Designing a minibinder for a flavodoxin-like protein

The target is a flavodoxin-like domain-containing protein from Sutterellaceae.

Target sequence: MTDTRPVLVAYSSGTGNTEAVARAIAASIPGSVLRKASEAGDLSAYRLVLLGFWIDMGVMSADAKAVMVRASGTPLALFGTMGGDPTSPRFQSFLERVRGEAAASGADLLGIRMWRGRVSDDVVRMMQEAGMMTPEVEARLKASASHPDQTDLSEAGTWAAGILSSQRTPIPD

Starting binder sequence: MKKNMTVREFIREFVILIALDEEPSEELLEVLSQFSDEDVEWIEEVLEAAEYMFWNNDPEVFRKILSRR

Every structure and effect reported here rests on computational prediction, not measurement.

The first step changes the binder's V to Y at position 61, and the predicted consequence is preserved binding. Both side chains, on helix 4, rest against target M57, so the larger ring finds no new partner. The starting design remains the incumbent, the best design so far and the one on which the next mutations are made.

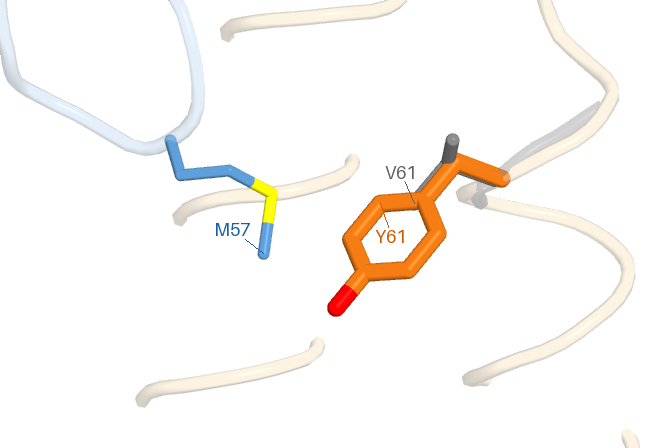
V to Y at position 61 beside target M57, with the old side chain in gray, the new one in orange and the target in blue. The close-ups each come from a single predicted structure, whose polar contacts are dashed; a bond that most other predictions lack is treated as absent in the text.

Introducing E to K at position 23 and Y to S at position 52 leaves predicted affinity about the same. Binder E23, in a loop, only grazes target R90, while Y52, on helix 3, lies against target D56 and M57. Neither replacement keeps a steady contact, which suggests that the tyrosine contributes little. The incumbent stays.

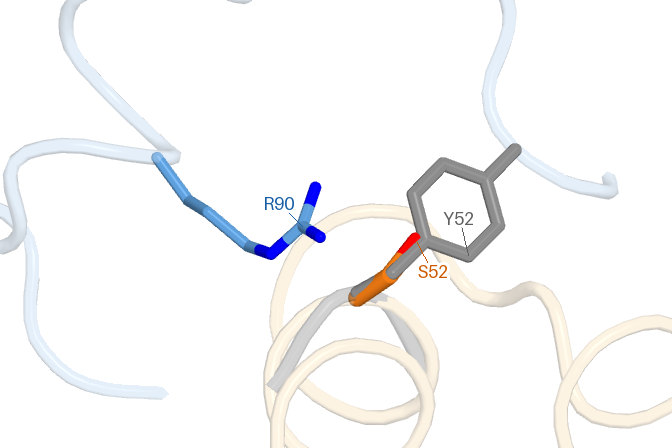
Y to S at position 52, shown with target R90.

The next variant carries A to L at position 19, L to D at position 20 and P to G at position 59; it is predicted to bind far less strongly than the incumbent. On helix 1, A19 and L20 originally meet target V137, and on helix 4, P59 meets target D122, V123 and M126. The variant cannot be placed reliably on the target and is dropped. Crowding at 19, a charge beside target E136 and a looser backbone at 59 are all possible causes.

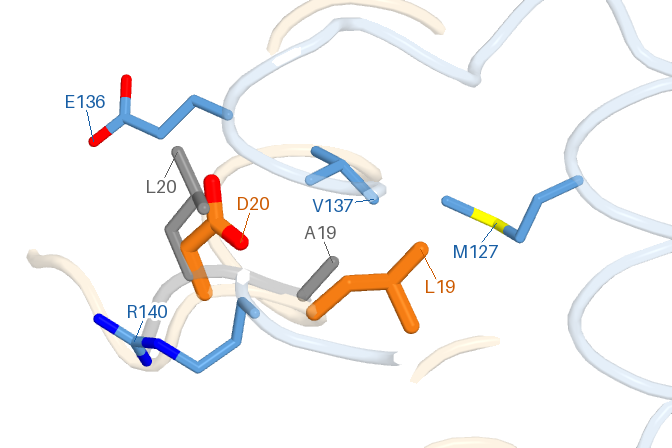
L to D at position 20 and A to L at position 19, with target M127, E136, V137 and R140.

With D to P at position 58, predicted affinity goes sharply down. Binder D58, in the loop before helix 4, only brushes target V123, so its contacts do not explain the loss, and the variant has no dependable bound structure. Proline restricts the backbone and may distort this loop. The aspartate is kept.

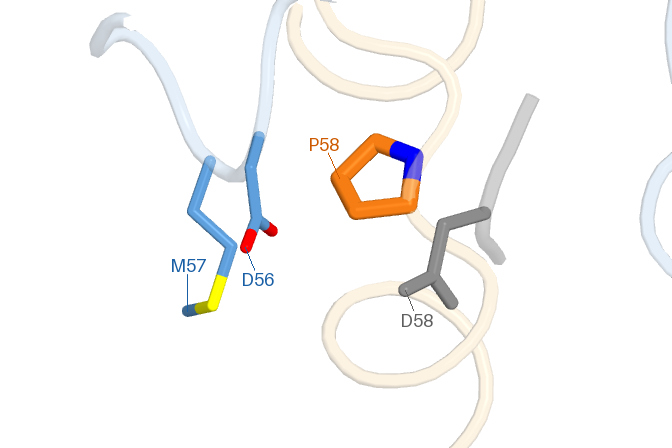
D to P at position 58, with target D56 and M57.

Changing L to I at position 20 has the computed effect of preserving binding. Isoleucine keeps the contacts with target E136 and V137 and the backbone hydrogen bond to target R140, and also leans against that arginine. The site seems to accept either aliphatic shape, and the incumbent stands.

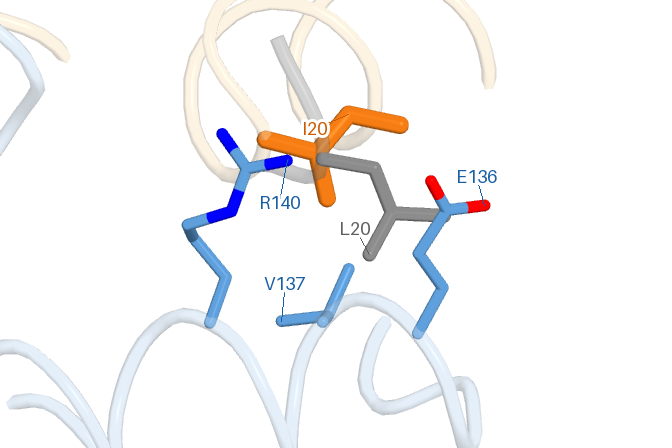
L to I at position 20, with target E136, V137 and R140.

Introducing I to A at position 16 and M to V at position 53 greatly decreases predicted affinity. In the incumbent, I16 on helix 1 covers target T134 and V137, and M53 on helix 3 covers target V123 and M126. Shortening both may leave hydrophobic surface unfilled, but no trustworthy complex emerges to show it. Neither mutation is retained.

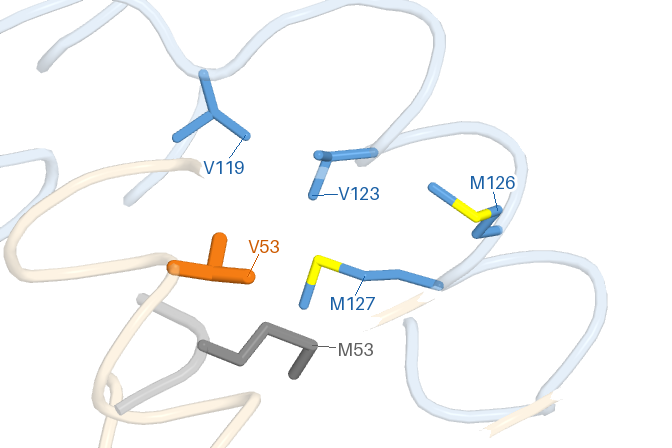
M to V at position 53, with target V119, V123, M126 and M127.

A variant with E to S at position 48, W to P at position 55 and P to A at position 59 is expected to bind much less strongly than the incumbent. Binder E48 has no lasting target contact, but W55, at the end of helix 3, nestles among target I55, M82, R90, F91 and F94. Losing that ring is a plausible cause, although the other mutations may share the blame. The variant finds no convincing position on the target and is discarded.

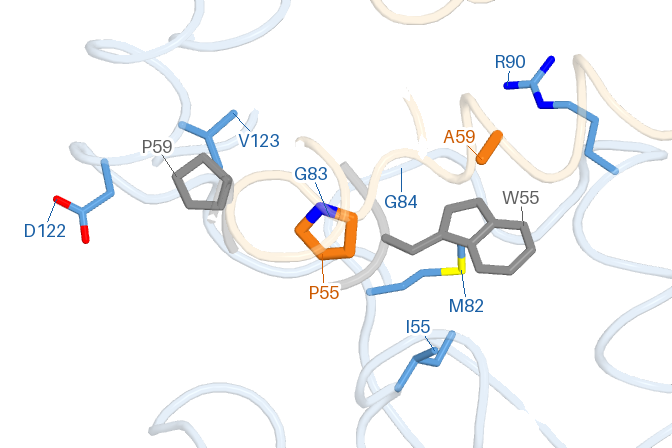
W to P at position 55 and P to A at position 59, with target I55, M82, G83, G84, R90, D122 and V123.

For W to S at position 55 with P to R at position 59, computed affinity falls steeply. Serine cannot fill the tryptophan's hydrophobic pocket, and arginine may be too bulky for the proline's place by target V123. Both explanations are inferences, since the bound arrangement is uncertain and the mutations come together. The incumbent is unchanged.

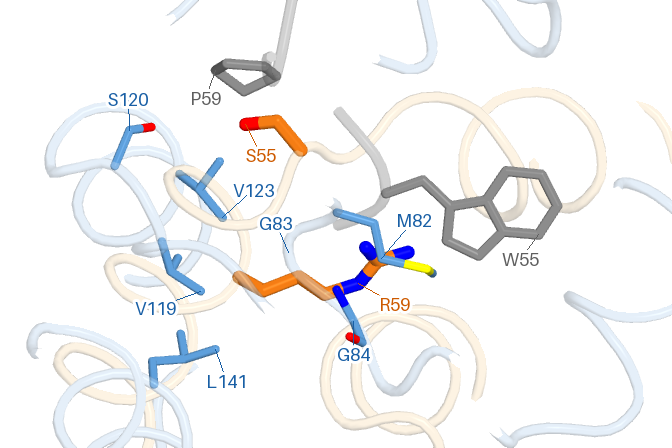
W to S at position 55 and P to R at position 59, with target M82, G83, G84, V119, S120, V123 and L141.

The next step changes Y to I at position 52, and the predicted consequence is strengthened binding. Where tyrosine touches target D56 and M57, isoleucine touches M57 and G58. Elsewhere, binder I16 gains contact with target M132, and binder E22 no longer sits close to the like charge of target E136. The compact side chain may let the whole binder settle more comfortably. This variant becomes the incumbent.

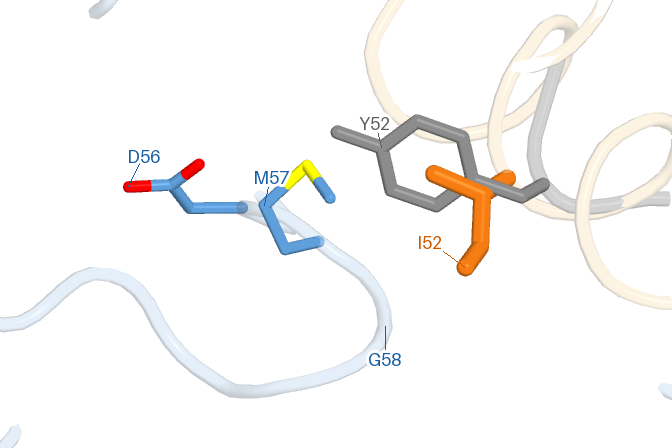
Y to I at position 52, with target D56, M57 and G58.

Introducing I to F at position 11, M to I at position 53 and L to R at position 66 lowers modelled affinity by a wide margin. Binder I11 on helix 1 and L66 on helix 4 only skim the target near M132, so replacing them might disturb the binder's own packing. At 53, a branched side chain may fit poorly against target V123 and M126. With no reliable complex, the cause stays open, and the variant is set aside.

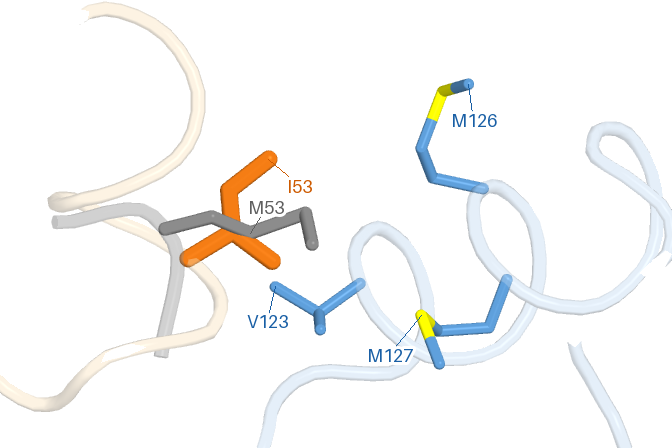
M to I at position 53, with target V123, M126 and M127.

The variant combining E to R at position 22, E to D at position 51 and N to G at position 57 is predicted to bind more strongly than the incumbent. In the loop after helix 1, E22 hardly reaches target R90, whereas R22 forms a salt bridge with target E136. On helix 3, D51 preserves the salt bridge to target R90. Loop residue G57 gives up asparagine's side-chain hydrogen bonds to target R118 and S120 but keeps a backbone bond to S120, and binder W55 gains one to target G83. Better charge pairing and a more pliable turn may both help. All three mutations are carried forward.

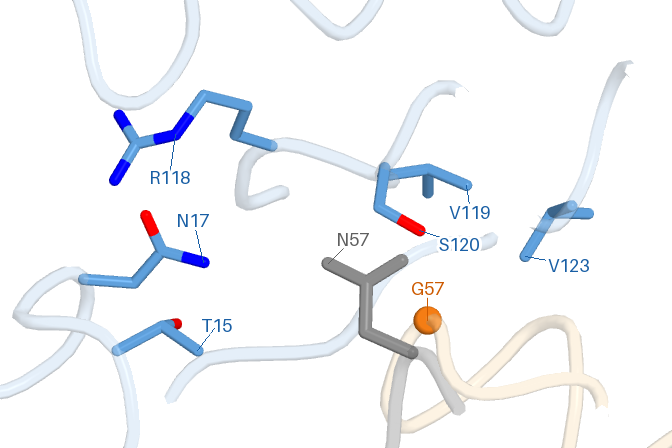
N to G at position 57, with target T15, N17, R118, V119, S120 and V123.

With M to L at position 53, predicted affinity drops a long way. Leucine still touches target V123 and M126, but its neighbours suffer: binder F54 leaves V123, and binder W55 and G57 lose their backbone hydrogen bonds to target G83 and S120. This single mutation suggests that methionine's flexible, unbranched shape seats the whole segment, which also fits the variants containing valine or isoleucine here. M53 stays.

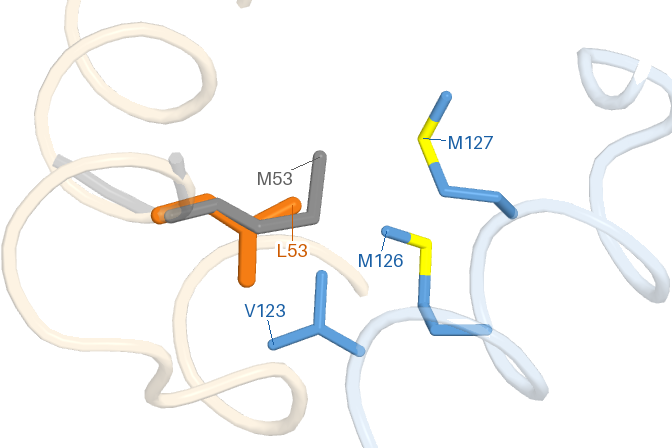
M to L at position 53, with target V123, M126 and M127.

Changing F to Y at position 14 has the modelled result of preserving binding. Neither ring, on helix 1, makes a steady contact with the target, so the added hydroxyl apparently has nothing to engage. The mutation is not adopted.

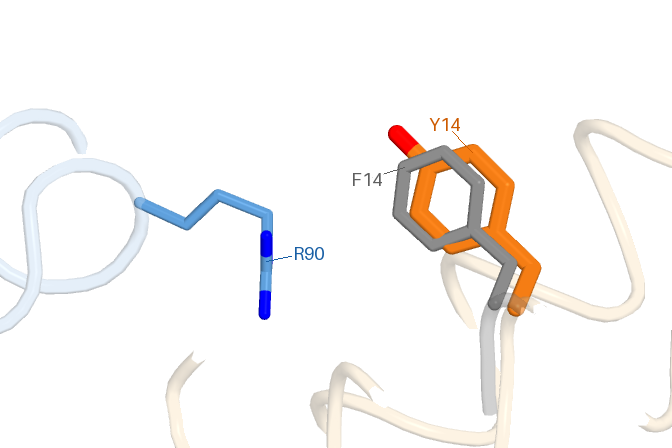
F to Y at position 14, with target R90.

Introducing R to H at position 12, R to Q at position 22 and W to A at position 55 greatly reduces predicted affinity. On helix 1, H12 keeps the arginine's hydrogen bond to the backbone of target G131 and its contact with M132. However, Q22 loses the salt bridge to target E136, and A55, though still bonded to the backbone of target G83, reaches only target I55 within the pocket. The emptied pocket and the broken charge pair are the likeliest causes. The incumbent holds.

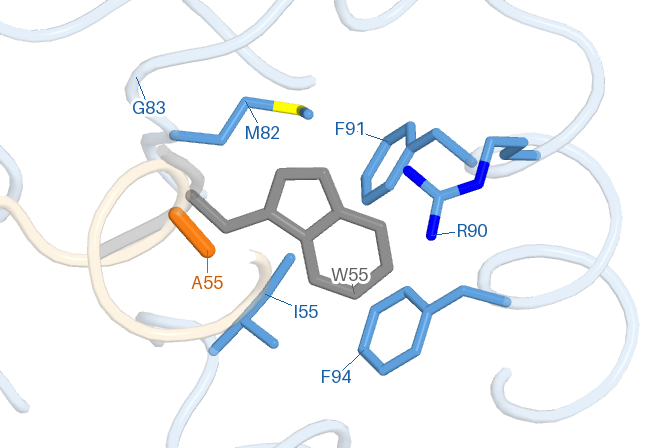
W to A at position 55, with target I55, M82, G83, R90, F91 and F94.

A variant with I to V at position 18 and R to L at position 63 is computed to bind less strongly than the incumbent. On helix 1, I18 lies against target R90, which the shorter valine scarcely reaches. On helix 4, L63 keeps the contact with target M126 but removes a positive charge near target E129. Either change could matter, and neither is kept.

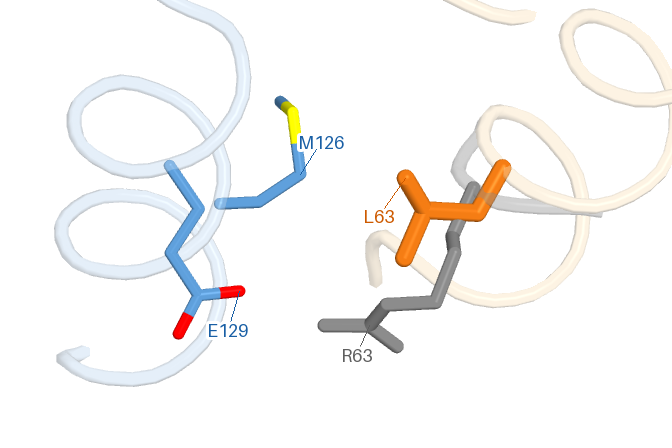
R to L at position 63, with target M126 and E129.

For D to E at position 51, F to L at position 54 and G to N at position 57, predicted affinity is down. Two of these restore starting residues: E51 still pairs with target R90, and N57 regains its hydrogen bonds to the backbone of target R118 and S120. On helix 3, F54 lies against target V123, M127 and L141, whereas L54 makes only glancing contacts. Loss of the ring may be responsible, but its effect cannot be separated from the reversions. The variant is dropped.

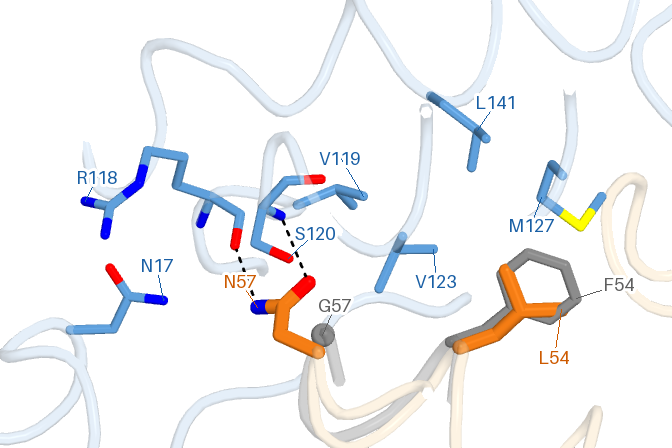
G to N at position 57 and F to L at position 54, with target N17, R118, V119, S120, V123, M127 and L141.

The next step changes I to Y at position 18 and V to Y at position 61, and the predicted consequence is strengthened binding. The partners are the same as before, target R90 for position 18 and target M57 for position 61. Aromatic rings can pack favorably against both arginine and methionine. The neutral result for Y61 in the first step points toward Y18, though that comparison involves a different background. Both mutations are kept.

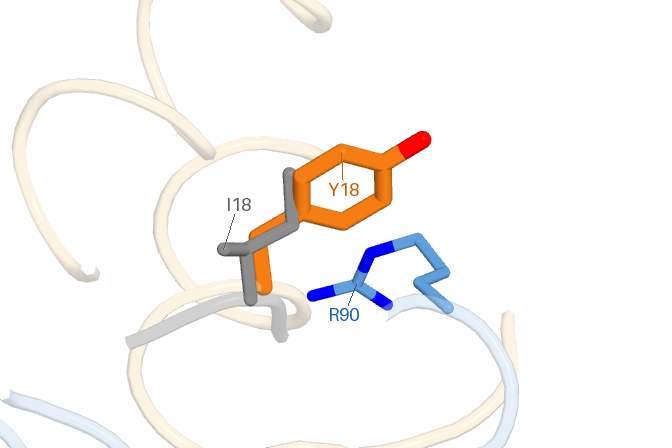
I to Y at position 18, with target R90.

This variant is the best overall, and it is predicted to bind far better than the starting design. It differs from the start by Y18, R22, D51, I52, G57 and Y61.

Final binder sequence: MKKNMTVREFIREFVILYALDREPSEELLEVLSQFSDEDVEWIEEVLEAADIMFWNGDPEYFRKILSRR

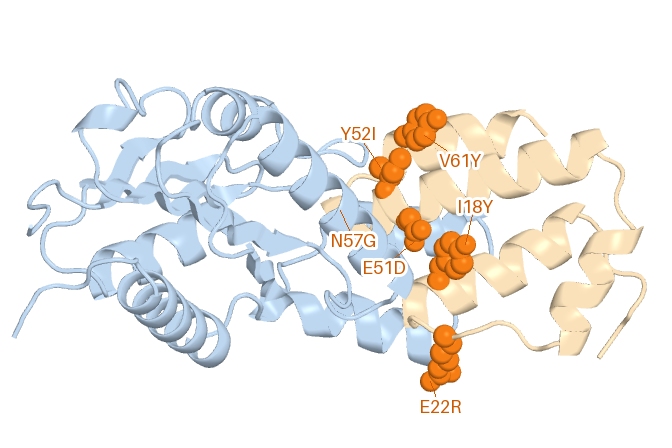
The final complex, with the target in pale blue, the binder in pale orange and the side chains that differ from the start as orange spheres.

For this target, the predictions favor a hydrophobic anchor at the end of binder helix 3: unbranched methionine at 53 against target V123 and M126, phenylalanine at 54 against target V123, M127 and L141, and tryptophan at 55 in the pocket lined by target M82, F91 and F94. They favor compact isoleucine at 52 and, in combination with other mutations, glycine at 57. Nonpolar binder residues at 15, 16, 19, 20, 59 and 62 extend the packing across the target surface from V123 to V137.

At the edges, the favored design pairs binder R22 with target E136, binder R63 with target E129, and an acid at 51 with target R90, and it lays tyrosines 18 and 61 against target R90 and M57. The clearest things to avoid are leucine at 53 and proline at 58, each of which is very costly to predicted binding on its own. The combined mutations also argue, less directly, against other branched residues at 53, removing the rings at 54 and 55, replacing P59, and trimming the hydrophobic face of helix 1.